Designing a helical minibinder against RuvC

The surface our binder covers is mostly helical: a patch of leucine, alanine, valine, methionine and isoleucine, with lysines nearby and a loop carrying a phenylalanine. It belongs to the bacterial crossover junction endodeoxyribonuclease RuvC, which cuts Holliday junctions.

Here is the target: MKVLGVDPSCRSTGYGIVEQGEGGKLRALEFGAIPVSRKHSLAQTLSIVHSRITSLISEFLPDVVSMEAVFYAQNVRSAFKLGAVRGVVMLAAESSGVPVVEHSATEIKLAVTGFGRASKESVQKMVKIALALSETPHPDDASDALAAAICHLNTEKLRAQVKASYEAQSAGRG

And here is the starting binder, 71 residues long: DSDERRRRLMRKLKKNMRALFFAQKQAEILEENSSDEDDEEDKELLRELKRRAREKAEKIRRLARQLAEMQ

Folding the sequences together gives this model.
């Protein structure tokens, strides 16, 4: 399974592609942030993000796009801009035939660190460890995007283990 | 209402089983991938994850007993 994690923000959009290989080990195929100039209009920013996400999907062929669920931004202006960027990411995924899933901040923290109230530093450390990286991913947006991807992969592994356990019990009974 | 209490206990049971799974999985990853340079901090984190797994396992057992006692 291959997941494209995306962490949109008003100034940059982090991305990270994580693949679950043989033996269930996770590896990062690529990660980074979509560079956007402070001189860009919102419309120019949305165009850049759309193009880059579409290119990432075309190149890596992820099975799903995973994002953090955001209920409310700190202020109205930030809320509109963030919503627009998130909408463009979802549009790029849907137009490419790739489903979008969202996970809450608590779900991501729990699935990545084992603690639903983990610090940002703890999440970043566990991202580095889980992907066997030599250093913490840069920038922070990339680390957060990788965390969203890991969250989905670990959640799907839980779902698969629960399904397998149920089927083994049913088969054992006859 | 016993149906509502049963649903509430089932939701708590599922929540704690999920937490147990992730604590155990992260403990496994930490044991497999930790570096020598972070050894003491990683050992403390590993102990914390194992403690959390034991706490969740105990809570799961208590919730399962409560559900069994409802009939």
């Amino acid at each position: 399974m291959k997941v494209l994690g995306v962490d949109p923000s008003c100034r940059s959009t982090g991305y990270g592609i994580v693949e679950q290989g043989e033996g269930g080990k996770l590896r990062a195929l690529e990660f980074g942030a979509i560079p956007v100039s402070r001189k860009h209009s919102l419309a120019q920013t949305l165009s850049i993000v759309h193009s880059r996400i579409t290119s990432l999907i075309s190149e890596f062929l992820p099975d799903v796009v995973s994002m953090e669920a955001v209920f409310y931004a700190q202020n109205v202006r930030s809320a509109f801009k963030l919503g627009a960027v998130r909408g463009v990411v979802m549009l790029a995924a849907e137009s490419s035939g790739v489903p979008v899933v969202e996970h809450s901040a608590t779900e991501i923290k729990l699935a990545v660190t084992g603690f639903g109230r983990a610090s940002k530093e703890s999440v970043q450390k566990m991202v580095k460890i889980a992907l066997a990286l030599s250093e913490t991913p840069h920038p922070d947006d990339a680390s957060d995007a990788l965390a969203a991807a890991i969250c989905h992969l670990n959640t799907e592994k839980l779902r698969a283990q629960v399904k397998a356990s149920y089927e083994a019990q049913s088969a054992g009974r006859g | 209402d016993s149906d509502e209490r049963r649903r509430r206990l089932m939701r708590k049971l599922k929540k704690n089983m999920r937490a147990l799974f992730f604590a155990q999985k992260q403990a496994e990853i930490l044991e497999e991938n930790s570096s020598d340079e972070d050894d003491e901090e990683d050992k403390e984190l590993l102990r914390e994850l194992k403690r959390r797994a034991r706490e969740k396992a105990e809570k799961i057992r208590r919730l399962a007993r409560q559900l069994a006692e409802m009939q």

The binder's first helix makes most of the contacts, with Phe21 and Phe22 near target Leu158 and Asn33 reaching target Ile129. Its second helix meets target Phe115 and Lys125. Every structure and outcome we discuss comes from a model, and none is measured. Each round mutates the best design so far, the baseline, and is compared with it.

We begin with Glu41Lys, which comes out about level in the prediction. The glutamate, on the second helix, forms a salt bridge with target Lys125, whereas the lysine only grazes that residue. This bridge appears to contribute little, and the baseline stays.

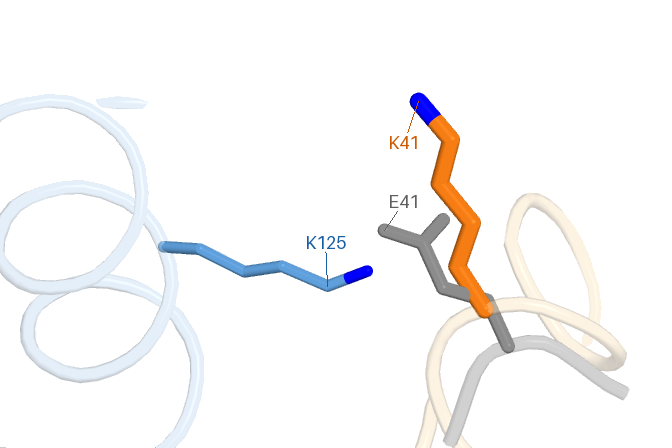
Glu41Lys beside target Lys125, with the old side chain in gray, the new one in orange and the target in blue. Each close-up shows one of several predicted models, with close polar atoms joined by dashes; the text follows the consensus of the predictions, so the two can differ.

Round two, Met17Ser, leaves predicted affinity essentially unchanged. Neither side chain at this first-helix position keeps a contact with the target, which probably explains the indifference. We keep methionine.

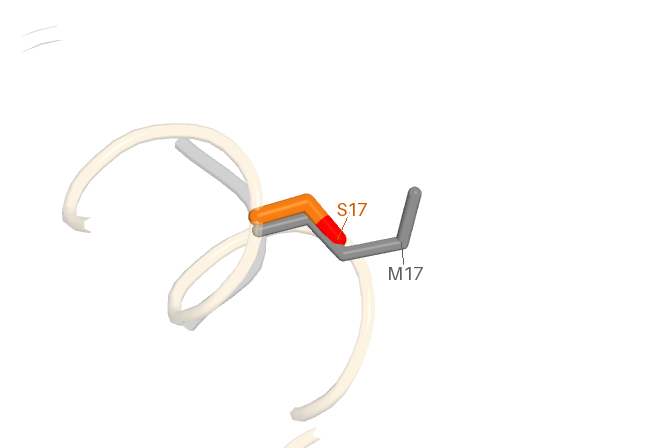
Met17Ser, with no target residue near enough to draw.

In round three, Phe22Leu is expected to give a weaker binder. The phenylalanine rests against target Leu110, Ala111, Asn154 and Leu158; with leucine, the model cannot place the binder reliably. Leucine is hydrophobic too, so the ring's size and shape may be what counts. Phe22 remains.

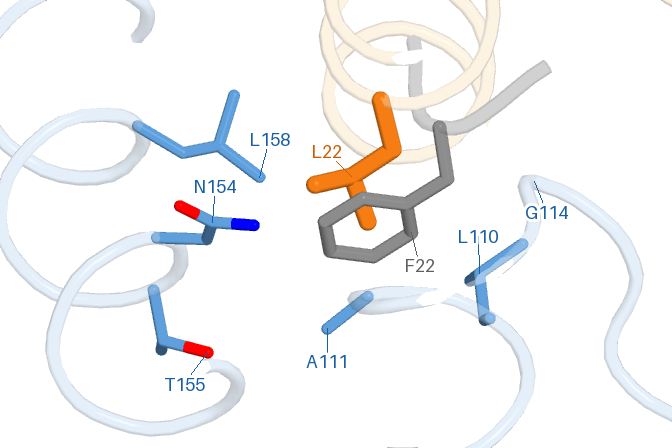
Phe22Leu among target Leu110, Ala111, Asn154 and Leu158.

Round four brings Phe21Asp, which comes out far behind in the prediction and is dropped. The ring lies across target Lys157, Leu158 and Gln161, while the aspartate variant has no dependable pose. A nearby lysine might seem to invite an acid, but lysine also has a long hydrocarbon stem, and covering that and the leucine plausibly matters more.

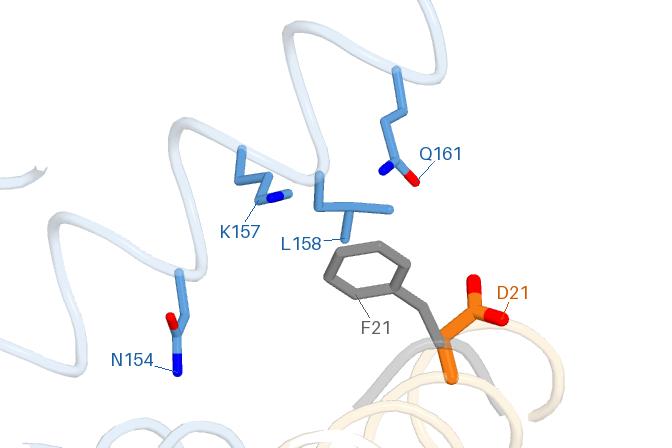
Phe21Asp laid onto the earlier design's pose, near target Lys157, Leu158 and Gln161.

Glu41Gln, in round five, is predicted to bind about as well as the baseline. The salt bridge to target Lys125 becomes a hydrogen bond. Negative, positive and neutral side chains all fare alike here, and glutamate stays.

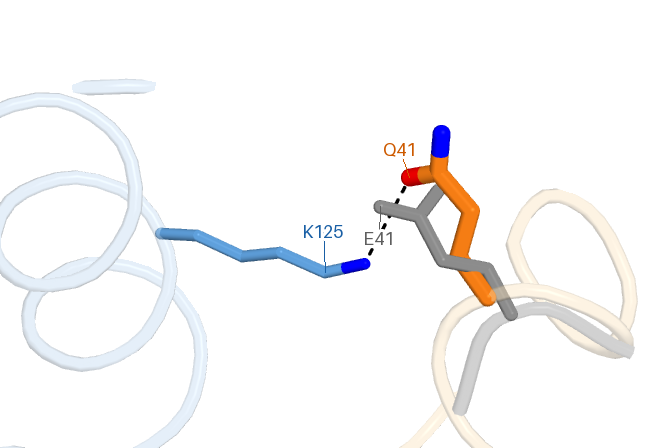
Glu41Gln next to target Lys125.

Round six tries Phe22Tyr, which is expected to reduce affinity. Tyrosine adds only a hydroxyl to the ring that sits by target Leu110 and Ala111, yet the binder's placement becomes uncertain. A polar group may be costly in that spot, though we have no trustworthy contacts to check. We set it aside.

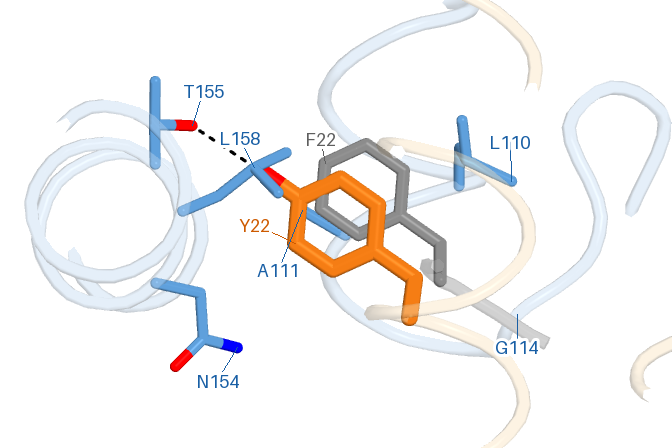
Phe22Tyr with target Leu110, Ala111, Asn154 and Leu158.

Round seven tries Gln26Leu, which is expected to enhance affinity. The glutamine, on the first helix, hydrogen bonds to the backbone of target Ala111 and touches target Val112, Thr113 and Met126. Leucine gives up the bond and keeps the packing. Elsewhere, binder Leu45 now meets target Met126, and binder Leu49 leaves target Phe115. Burying an amide means stripping away its water, so a nonpolar side chain probably suits this site better. This becomes the baseline.

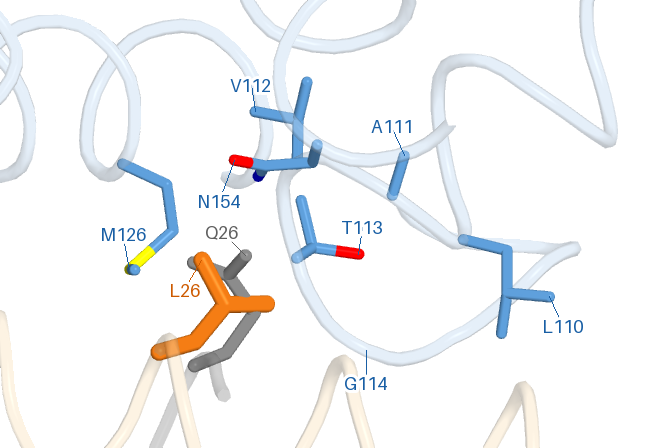
Gln26Leu among target Ala111, Val112, Thr113 and Met126.

In round eight, Arg18Tyr/Arg52Trp scores far below the baseline in the model. Binder Arg18 leans on target Leu158, while binder Arg52, on the second helix, hydrogen bonds to the backbone of target Gly114 and lies against target Phe115. The double mutant settles into no convincing pose, and we cannot tell which mutation is responsible. Both arginines stay.

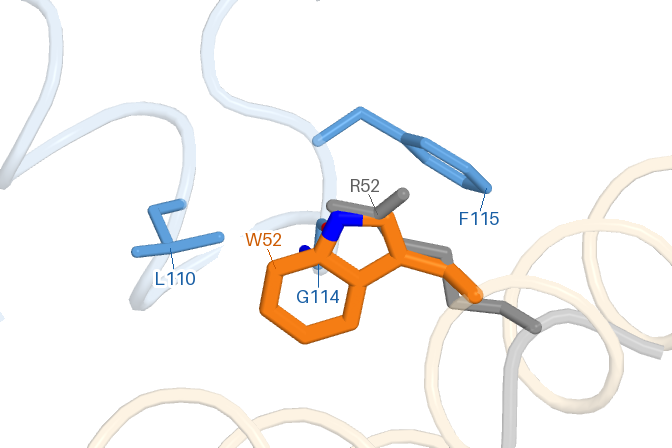
The Arg52Trp mutation near target Leu110, Gly114 and Phe115.

Round nine is Leu30Val, and it comes out ahead in the prediction. Leucine at this first-helix position touches target Ile129; valine touches target Met126 instead, and binder Asp42 loses its salt bridge to target Lys125. The shorter side chain may let the helix sit more comfortably, although the contacts alone do not explain the gain. We carry Val30 forward with Leu26.

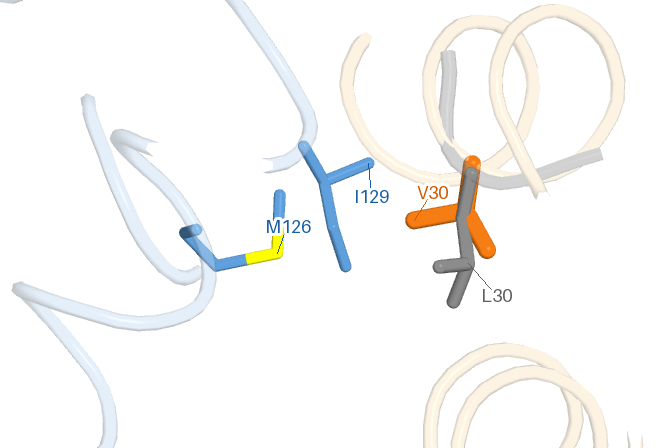
Leu30Val beside target Met126 and Ile129.

Round ten applies Phe22Tyr to this baseline, and it is again expected to give a weaker binder. Now we have a pose: the ring still meets target Leu110, Ala111 and Asn154, and packing against target Thr155 turns into a hydrogen bond. That bond presumably fails to repay the cost of accommodating the hydroxyl, so phenylalanine stays.

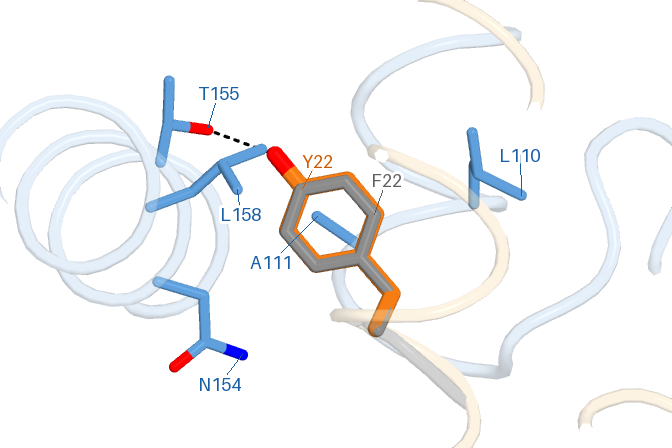
Phe22Tyr with target Leu110, Ala111, Asn154 and Thr155.

With Asn33Phe, round eleven falls far behind in the prediction. The asparagine touches target Ile129 and hydrogen bonds to the backbone of target Ile129 and Ala130. A phenyl ring cannot make those bonds, which may be why the model finds no reliable placement. The baseline holds.

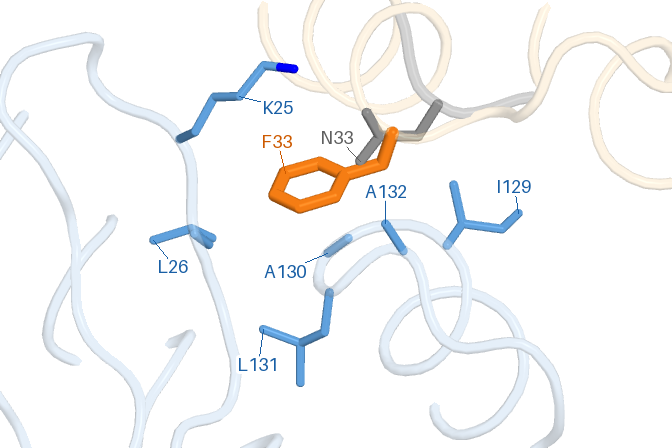
Asn33Phe laid onto the earlier design's pose, near target Lys25, Ile129 and Ala130.

In round twelve, Leu26Asn is expected to reduce affinity. Asparagine restores the hydrogen bond to the backbone of target Ala111 and keeps target Thr113 and Met126, but loses target Val112. Binder Phe22, Asp42 and Leu49 regain contacts with target Leu158, Lys125 and Phe115, respectively, to no net benefit. Both amides make the bond and both trail leucine, suggesting that this site rewards hydrophobic packing. We keep Leu26.

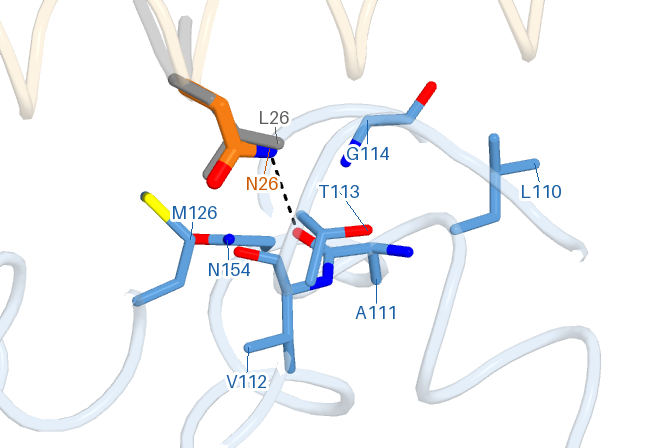
Leu26Asn among target Ala111, Val112, Thr113 and Met126.

Round thirteen, Leu45Met, is roughly a tie in the prediction. From the second helix, leucine touches target Met126, and the longer methionine also reaches target Lys125 and Ile129. The wider contact brings no evident advantage, so leucine remains.

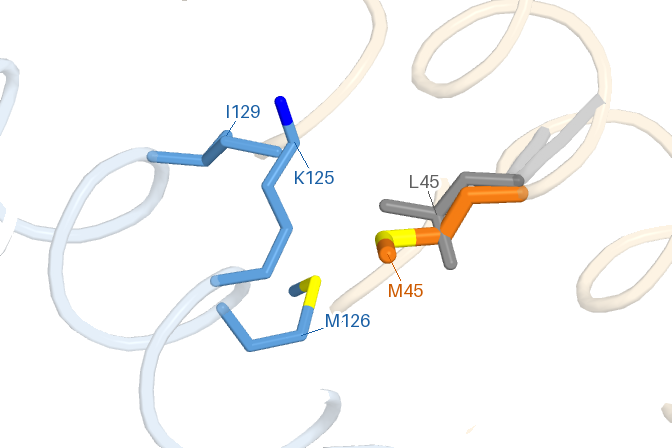
Leu45Met near target Lys125, Met126 and Ile129.

In round fourteen, Leu20Gln/Lys25Leu is expected to make a stronger binder. Both positions lie on the first helix, and position 20 has no lasting target contact before or after. Binder Lys25 touches target Asn154 but holds its positive charge close to target Lys157; leucine packs against both. The bridge from binder Asp42 to target Lys125 also returns. Replacing repulsion with packing is a plausible explanation, but neither mutation is tested alone. Both join the baseline.

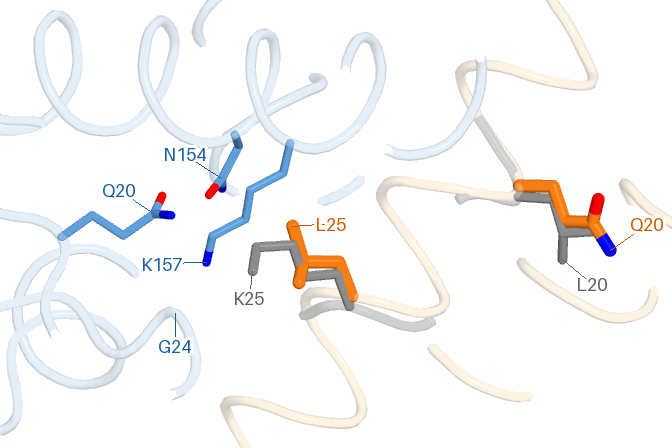
Leu20Gln/Lys25Leu on the binder, with the target's Gln20, Gly24, Asn154 and Lys157.

Round fifteen revisits Asn33Phe, which scores below the baseline in the model. The ring now rests on the target's Lys25, giving up the asparagine's packing and backbone hydrogen bond at target Ile129. The new contact seems a poor substitute, and asparagine stays.

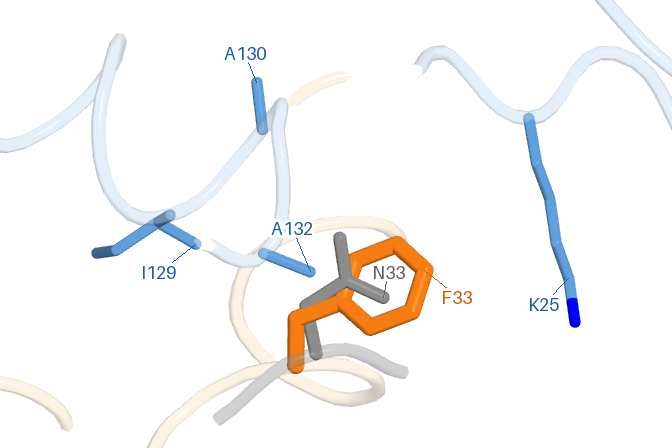
Asn33Phe beside target Lys25, Ile129, Ala130 and Ala132.

Phe21Leu/Leu25Lys, in round sixteen, is expected to reduce affinity sharply. Binder Leu21 keeps target Leu158 and picks up target Val162, but loses target Lys157 and Gln161. Binder Lys25 again puts like charges together where leucine packed against target Asn154 and Lys157. Binder Phe22 gains target Leu158, which does not rescue the design. Either mutation or both may be to blame, and we keep neither.

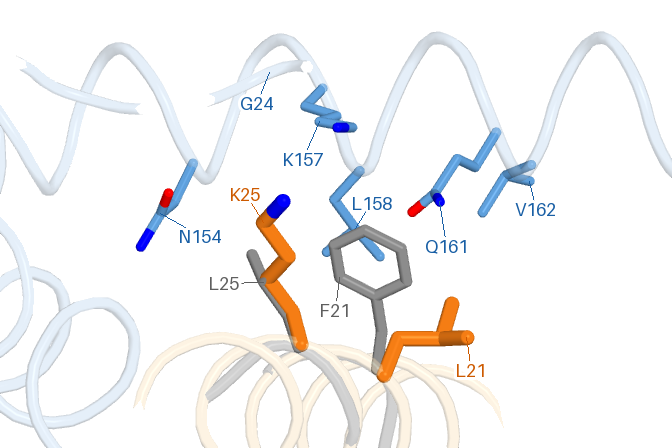
Phe21Leu/Leu25Lys near target Asn154, Lys157, Leu158, Gln161 and Val162.

Round seventeen is Ala19Asp, and predicted affinity hardly moves. Both side chains merely brush target Leu110 from the first helix, which probably leaves room for a charge. Binder Arg18 gains target Leu110 and binder Phe22 gains target Leu158, but the baseline stands.

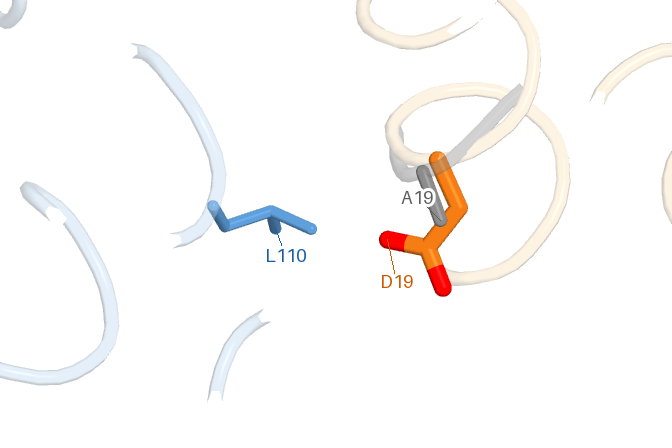
Ala19Asp next to target Leu110.

The best design overall therefore carries Leu20Gln/Lys25Leu/Gln26Leu/Leu30Val. It comes out far ahead of the start in the prediction, with a confidently modelled interface.

Here is its sequence: DSDERRRRLMRKLKKNMRAQFFAQLLAEIVEENSSDEDDEEDKELLRELKRRAREKAEKIRRLARQLAEMQ

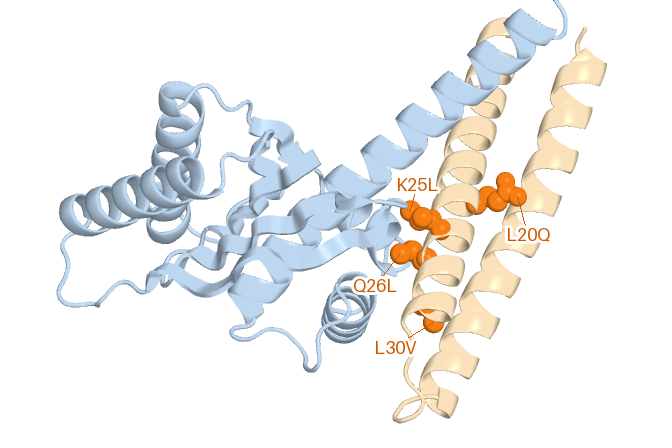
The whole final complex, with the target in pale blue, the binder in pale orange and the side chains that differ from the start as orange spheres.

So what does this surface want? The predictions favor a hydrophobic face along the binder's first helix. That means phenylalanine at 21, over target Lys157, Leu158 and Gln161, and phenylalanine at 22, against target Leu110 and Ala111. It means leucine at 26 and valine at 30, both on target Met126, and probably leucine at 25, although that evidence comes from paired mutations.

The predictions also favor keeping binder Asn33, which bonds to the target backbone, and binder Arg18 and Arg52, tested only together. Binder positions 17, 19, 41 and 45 tolerate the substitutions tried. The things to avoid are aspartate at 21, a smaller or hydroxyl-bearing side chain at 22, an amide at 26, a bulky ring at 33 and, most likely, a positive charge facing target Lys157.